The target is a BON domain-containing protein from Phenylobacterium: MPELAIYPISDLRIRVEVQDRLRHTPGLDASDIEVKVDHCEVRLGGVVWSDADALRAVAVAVAVDGVKRVKNTLLVQAKRGGMGTGFLAP

The starting design is a 70-residue minibinder: SSEAEKLINEAVKRLEKYRVPEVIRDVKKIFREEAKKNPGGIKKWIDEKGDILEENMREQFGDAAEEDES

Folding the sequences together gives this model.
């Protein structure tokens, strides 16, 4: 378990709030997003389905009180495979 | 409401150089929702969060692909 003396209580609150806001963001599939917080820096990892979803997750994290930095390490994957991704337009 | 929208638009102007209008649209939407919760001090809040967002976009889109903070 992480030691509270090393991690400010604000990091724990930020992590929970970011996770909660991601889960309640309409149109964003947050089921594969991992949230870690260290020294008020939110790291977003895991998988999303478009650049817009990745940046929406960043914007959600940024809006949480106390967040000083957001690091986006999300992997953007196309749901429809690698051919003709523009066929059905965005 | 109208004043908050002007502040949000001014703060996100720096993000336009990354040429991602769909992301800017989403950011404005999120910032509008937060402005409803925090009517006092909204300009300072928007400036601080906009700075964090710009730095993240710079890192993601590689305009100045440095791992270290300047």
């Amino acid at each position: 378990m992480p030691e509270l003396a090393i991690y400010p209580i604000s990091d724990l609150r930020i992590r929970v709030e970011v996770q909660d806001r991601l889960r309640h963001t309409p149109g964003l599939d947050a089921s594969d997003i991992e949230v870690k917080v260290d020294h008020c820096e939110v790291r977003l990892g895991g998988v999303v389905w478009s650049d817009a979803d990745a940046l929406r997750a960043v914007a959600v994290a940024v809006a949480v009180d106390g967040v000083k930095r957001v690091k986006n390490t999300l992997l953007v994957q196309a749901k429809r495979g690698g051919m003709g991704t523009g066929f059905l337009a965005p | 409401s109208s004043e908050a929208e002007k502040l949000i638009n001014e703060a996100v102007k720096r993000l336009e150089k990354y040429r991602v209008p769909e992301v800017i649209r989403d950011v404005k939407k999120i910032f509008r929702e937060e402005a409803k919760k925090n009517p006092g001090g909204i300009k300072k809040w928007i400036d601080e969060k906009g700075d964090i967002l710009e730095e993240n976009m710079r890192e993601q889109f590689g305009d100045a692909a440095e791992e270290d903070e300047s």

All structures and binding outcomes described here are computed predictions, not measurements.

The site centres on a target helix that exposes nonpolar L55, V58, A59, V62 and A63, beside a strand carrying V70 and N72. Charged target residues, including R21, D51, R56 and D65, border it. The binder covers this surface with its second and third helices. Each mutant is built from the working design, the best one so far, and compared with it.

The first mutant, K49->F, replaces a third-helix lysine that rests on target V62 and hydrogen-bonds to the backbone of target V62 and V67. The modelled interface after this edit is plausibly less stable. No reliable binding mode emerges, probably because a phenyl ring cannot donate those hydrogen bonds. K49 stays.

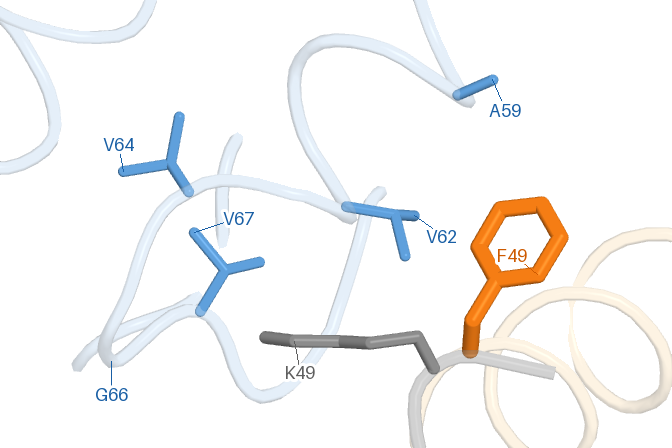
K49->F is overlaid on the earlier pose near target V62 and V67, with the old side chain gray, the new one orange and target residues blue. Dashes in these pictures mark polar contacts in a single prediction; the discussion ignores those that don't recur across predictions.

E54->D shortens a third-helix acid with no lasting target contact. The mutant is predicted to be neither a stronger nor a weaker binder. Aspartate also stays clear of the target, which may explain the indifference, and the edit is not kept.

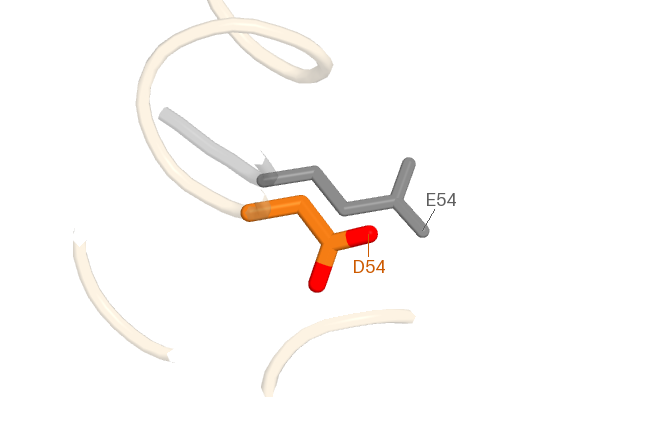
E54->D is shown, with no target residue near enough to draw.

G50->V adds a side chain at another third-helix position that does not engage the target. In this mutant, the computed interaction is strengthened. Valine makes no stable contact itself, but binder I30 now reaches target V60. Replacing a flexible glycine may adjust how the helices sit together, although the contacts do not establish this. The mutant becomes the working design.

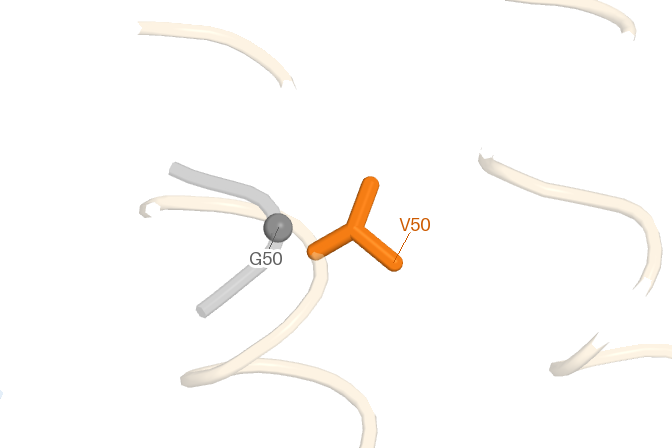
G50->V is shown, with no target residue in drawing range.

V20->M and Q60->F come together. Binder V20, in a loop, touches target L55, while third-helix Q60 lies against target D51 and L55 and hydrogen-bonds to D51 and N72. For this binder, the pair is predicted to help binding. Methionine spreads across target D51, A52 and L55, and phenylalanine covers target D51, A54, L55 and V76, though binder F61 leaves D51. Broader packing may outweigh the lost hydrogen bonds, but neither edit can be credited alone. Both are carried forward.

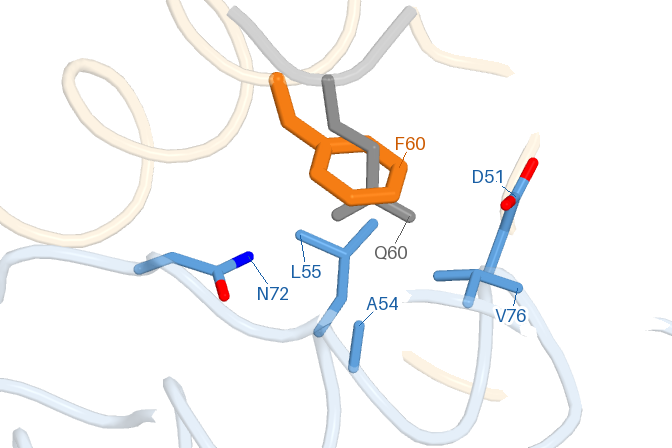
Q60->F is shown among target D51, A54, L55, N72 and V76.

The next mutant combines I30->L, I52->Y, M57->Q and F60->W. On the target, the binder's I30 touches A59 and V60, its I52 touches V62, K68 and V70, and its M57 and F60 share L55. These edits greatly weaken predicted binding and are dropped. The binder has no well-defined placement, perhaps because larger rings and a polar glutamine fit the nonpolar surface poorly.

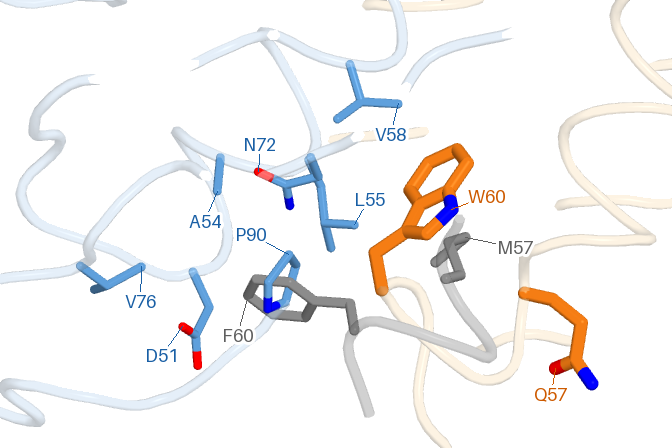
F60->W and M57->Q appear near target D51, L55, V58 and V76.

M20->F, V23->Y, D26->E and K49->Y alter two residues covering target A52 and L55, the salt bridge to target R56, and the backbone-binding lysine. The binding prediction is a large loss, and the set is discarded. No dependable complex forms in the model. Losing the lysine may contribute, as it did alone, and the new rings may crowd the target helix.

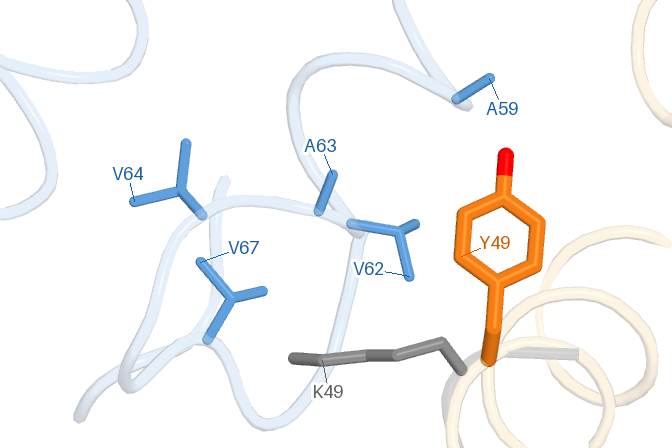
K49->Y appears beside target V62, A63 and V67.

Another mutant carries V23->A, I52->F, L53->M and E59->A. Binder V23 sits on target A52 and L55, I52 and L53 both meet target V62, and E59 grazes target K71. The modelled interface is plausibly far less stable. Alanine 23 touches target R56 instead, F52 loses target V70, and M53 adds target A63. Binder N56 also loses its hydrogen bond to the target V70 backbone, suggesting a loosened hold on the strand. None is retained.

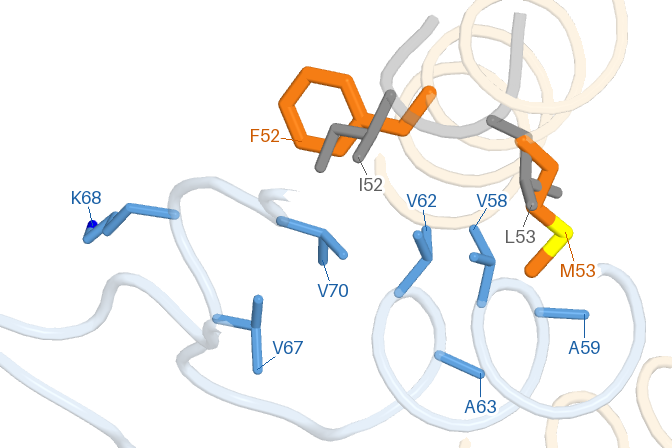
I52->F and L53->M are shown with target A59, V62, A63, K68 and V70.

D26->Q, K49->V, N56->W and F60->N replace the partner of target R56, both residues that bond to the backbone at target V62, V67 and V70, and the ring over target L55. This mutant is expected to be a much weaker binder and is set aside. Its position on the target is uncertain, plausibly because several polar anchors disappear at once.

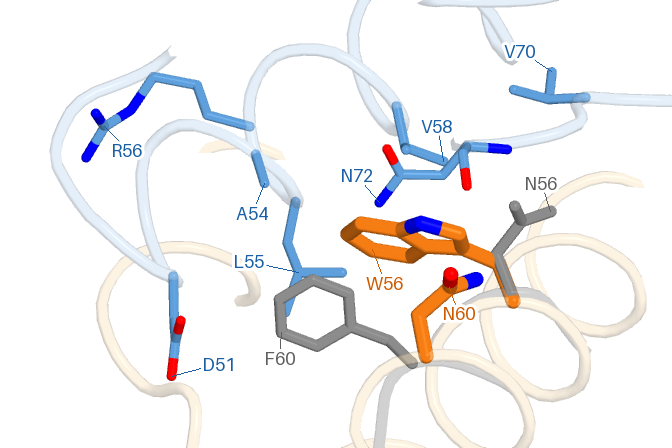
N56->W and F60->N are overlaid on the earlier pose near target D51, L55, V58 and V70.

E22->M, V23->M, E34->N and F60->Y change two second-helix residues touching target A52, a salt bridge to target R21, and the ring reaching target V76. In this mutant, the computed interaction is weakened. N34 hydrogen-bonds to target R21 and Y60 to target D51, and binder F31 gains target V62 and A63. However, neither methionine holds target A52, the tyrosine misses V76, and binder L53 leaves V62. The lost packing may outweigh the gains, and the working design stands.

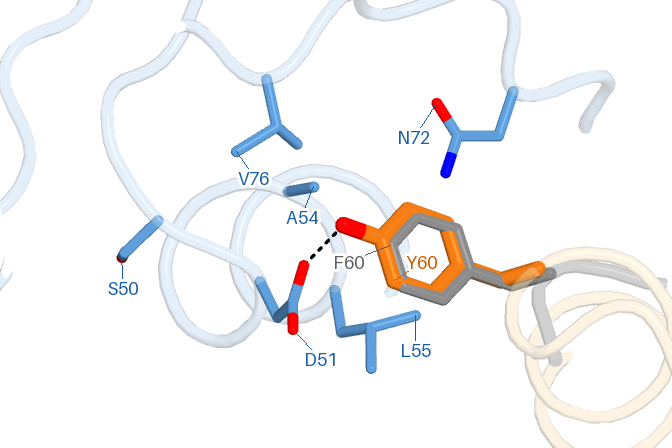
F60->Y is shown with target D51, A54, L55 and V76.

V23->F enlarges the valine on target A52 and L55, while K49->G removes the side chain bonded to target V62 and V67. For this binder, the pair is predicted to hinder binding severely, and it is dropped. The model finds no settled arrangement. Missing hydrogen bonds at one end of the site and crowding at the other could both contribute.

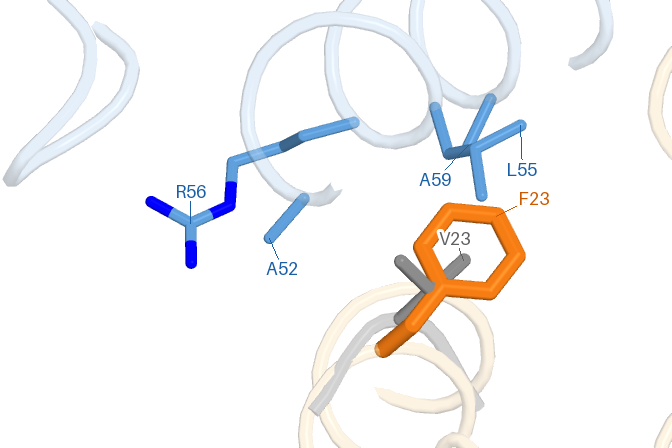
V23->F appears near target A52, L55, R56 and A59.

M20->E, D26->A, I52->V and F60->S affect two residues over target D51 and L55, the salt bridge to target R56, and the isoleucine on target V62, K68 and V70. Together they sharply weaken predicted binding and are not kept. No clear docking results. Smaller side chains probably bury less surface, and E20 may repel target D51.

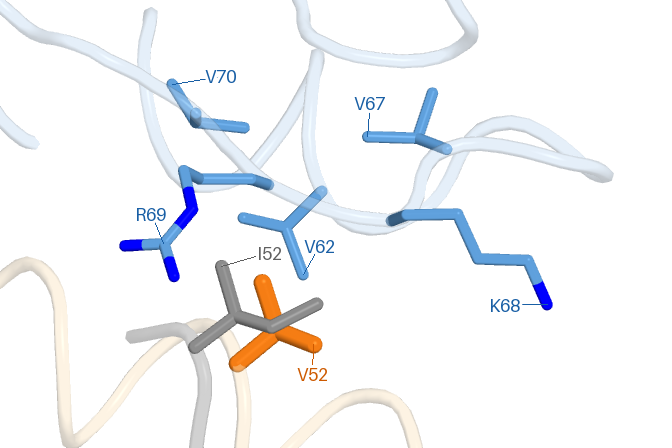
I52->V is shown beside target V62, K68 and V70.

The next edits are E34->R, D47->N, F60->Q and F61->L. Binder E34 pairs with target R21, D47 has no regular target partner, and both phenylalanines lie on target L55. The binding prediction is a gain. R34 forms a salt bridge with target D65, and binder K37 no longer sits near the like charge of target R21. The restored Q60 hydrogen-bonds to target D51 and N72, L61 touches target D51 and L55, and N47 remains uninvolved. Better charge matching is a plausible reason, though no edit is isolated. All four enter the working design.

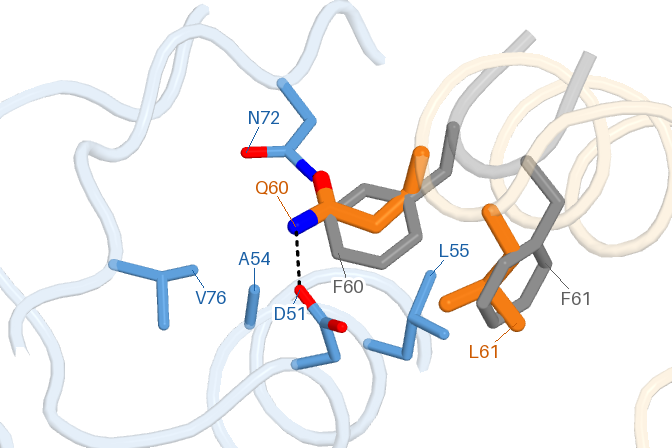
F60->Q and F61->L are shown with target D51, L55 and N72.

V23->E, L53->V, N56->R and Q60->R change the packing on target A52 and L55, the packing on target V58, A59 and V62, and the hydrogen bonds to target V70, D51 and N72. The modelled interface is plausibly much less stable, so the edits are discarded. The binder cannot be placed reliably. A charge beside target L55 may be costly, and arginines may be too long to replace the amides.

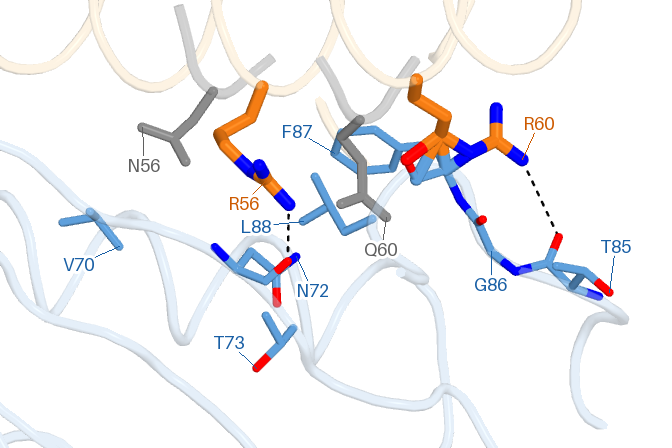
Q60->R and N56->R appear near target V70, N72 and T73.

K6->R and L7->A alter first-helix residues that have no persistent target contact. The mutant is expected to bind neither more strongly nor more weakly, and is not adopted. The new residues also stay off the target. Binder E22 loses its contact with target A52, suggesting that this contact matters little.

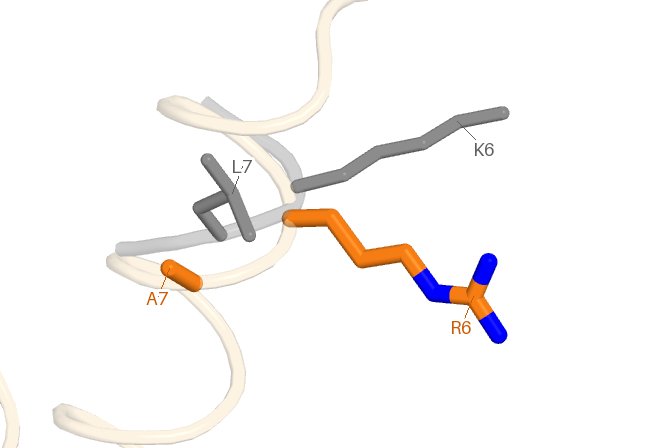
K6->R and L7->A are shown, with no target residue close enough to include.

L7->A, away from the interface, is next paired with L53->I, at the leucine lying on target V58, A59 and V62. In this mutant, the computed interaction is preserved. Isoleucine loses target V58 but keeps A59 and V62, which apparently suffices. The working design is unchanged.

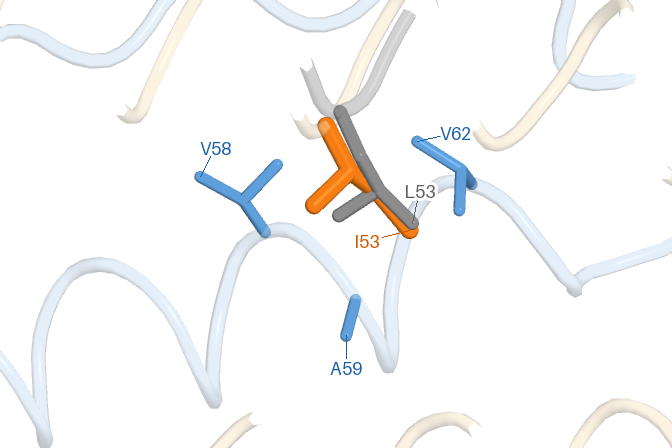
L53->I is shown against target V58, A59 and V62.

E10->R reverses a first-helix charge outside the interface and accompanies L53->I, again at the leucine on the target helix. The pair leaves predicted binding essentially unchanged and is not kept. R10 finds no target partner and I53 again holds target A59 and V62, consistent with tolerance for a similar aliphatic side chain.

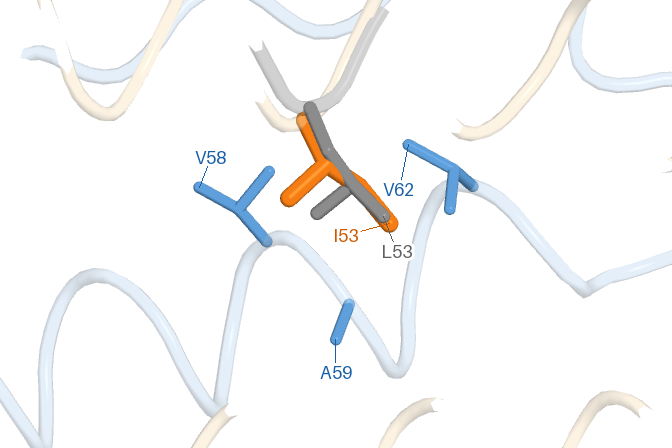
L53->I in this mutant appears with target V58, A59 and V62.

D26->R, V27->A, L53->H and E55->D change the partner of target R56, a valine brushing target A59, the leucine on the nonpolar patch, and an acid skimming target R69. The binding prediction is a large loss, and the set is dropped. No trustworthy pose is found. R26 may repel target R56, and polar histidine probably suits the patch poorly.

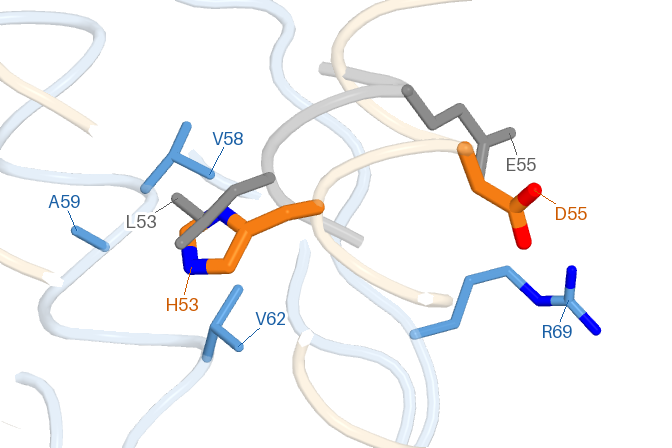
L53->H and E55->D are shown with target V58, A59, V62 and R69.

The best design overall carries V20->M, E34->R, D47->N, G50->V and F61->L, and is predicted to bind far better than the start, with a confidently modelled interface: SSEAEKLINEAVKRLEKYRMPEVIRDVKKIFRERAKKNPGGIKKWINEKVDILEENMREQLGDAAEEDES

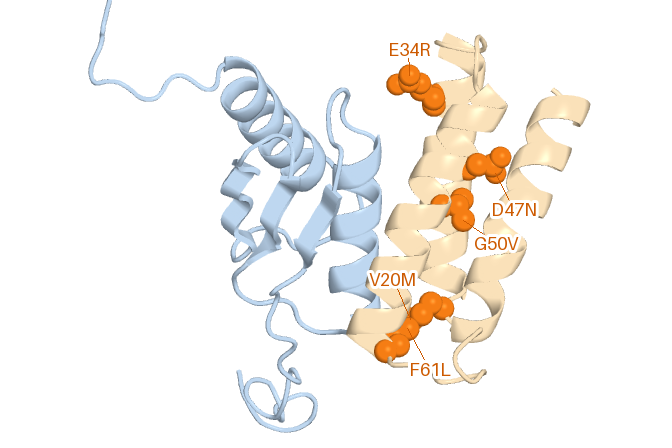
The final complex shows the target in pale blue and the binder in pale orange, with side chains that differ from the start as orange spheres.

For this target, the predictions favor an aliphatic surface over its exposed helix: binder M20, V23, M57 and L61 around target L55, and binder I30, I52 and L53 along target V58 to V62. Position 53 accepts leucine or isoleucine, W45 covers target A63, and valine is preferred to glycine at position 50 despite making no steady contact.

Around this core, they favor polar anchors: K49 and N56 for the target backbone, Q60 for target D51 and N72 (phenylalanine is also accommodated), acidic D26 opposite target R56, and basic R34 opposite target D65. Replacing K49 is the clearest thing to avoid. Mutants that add bulk or charge to the core, shrink it, or remove D26 or N56 also fare poorly, although each of those combines several edits.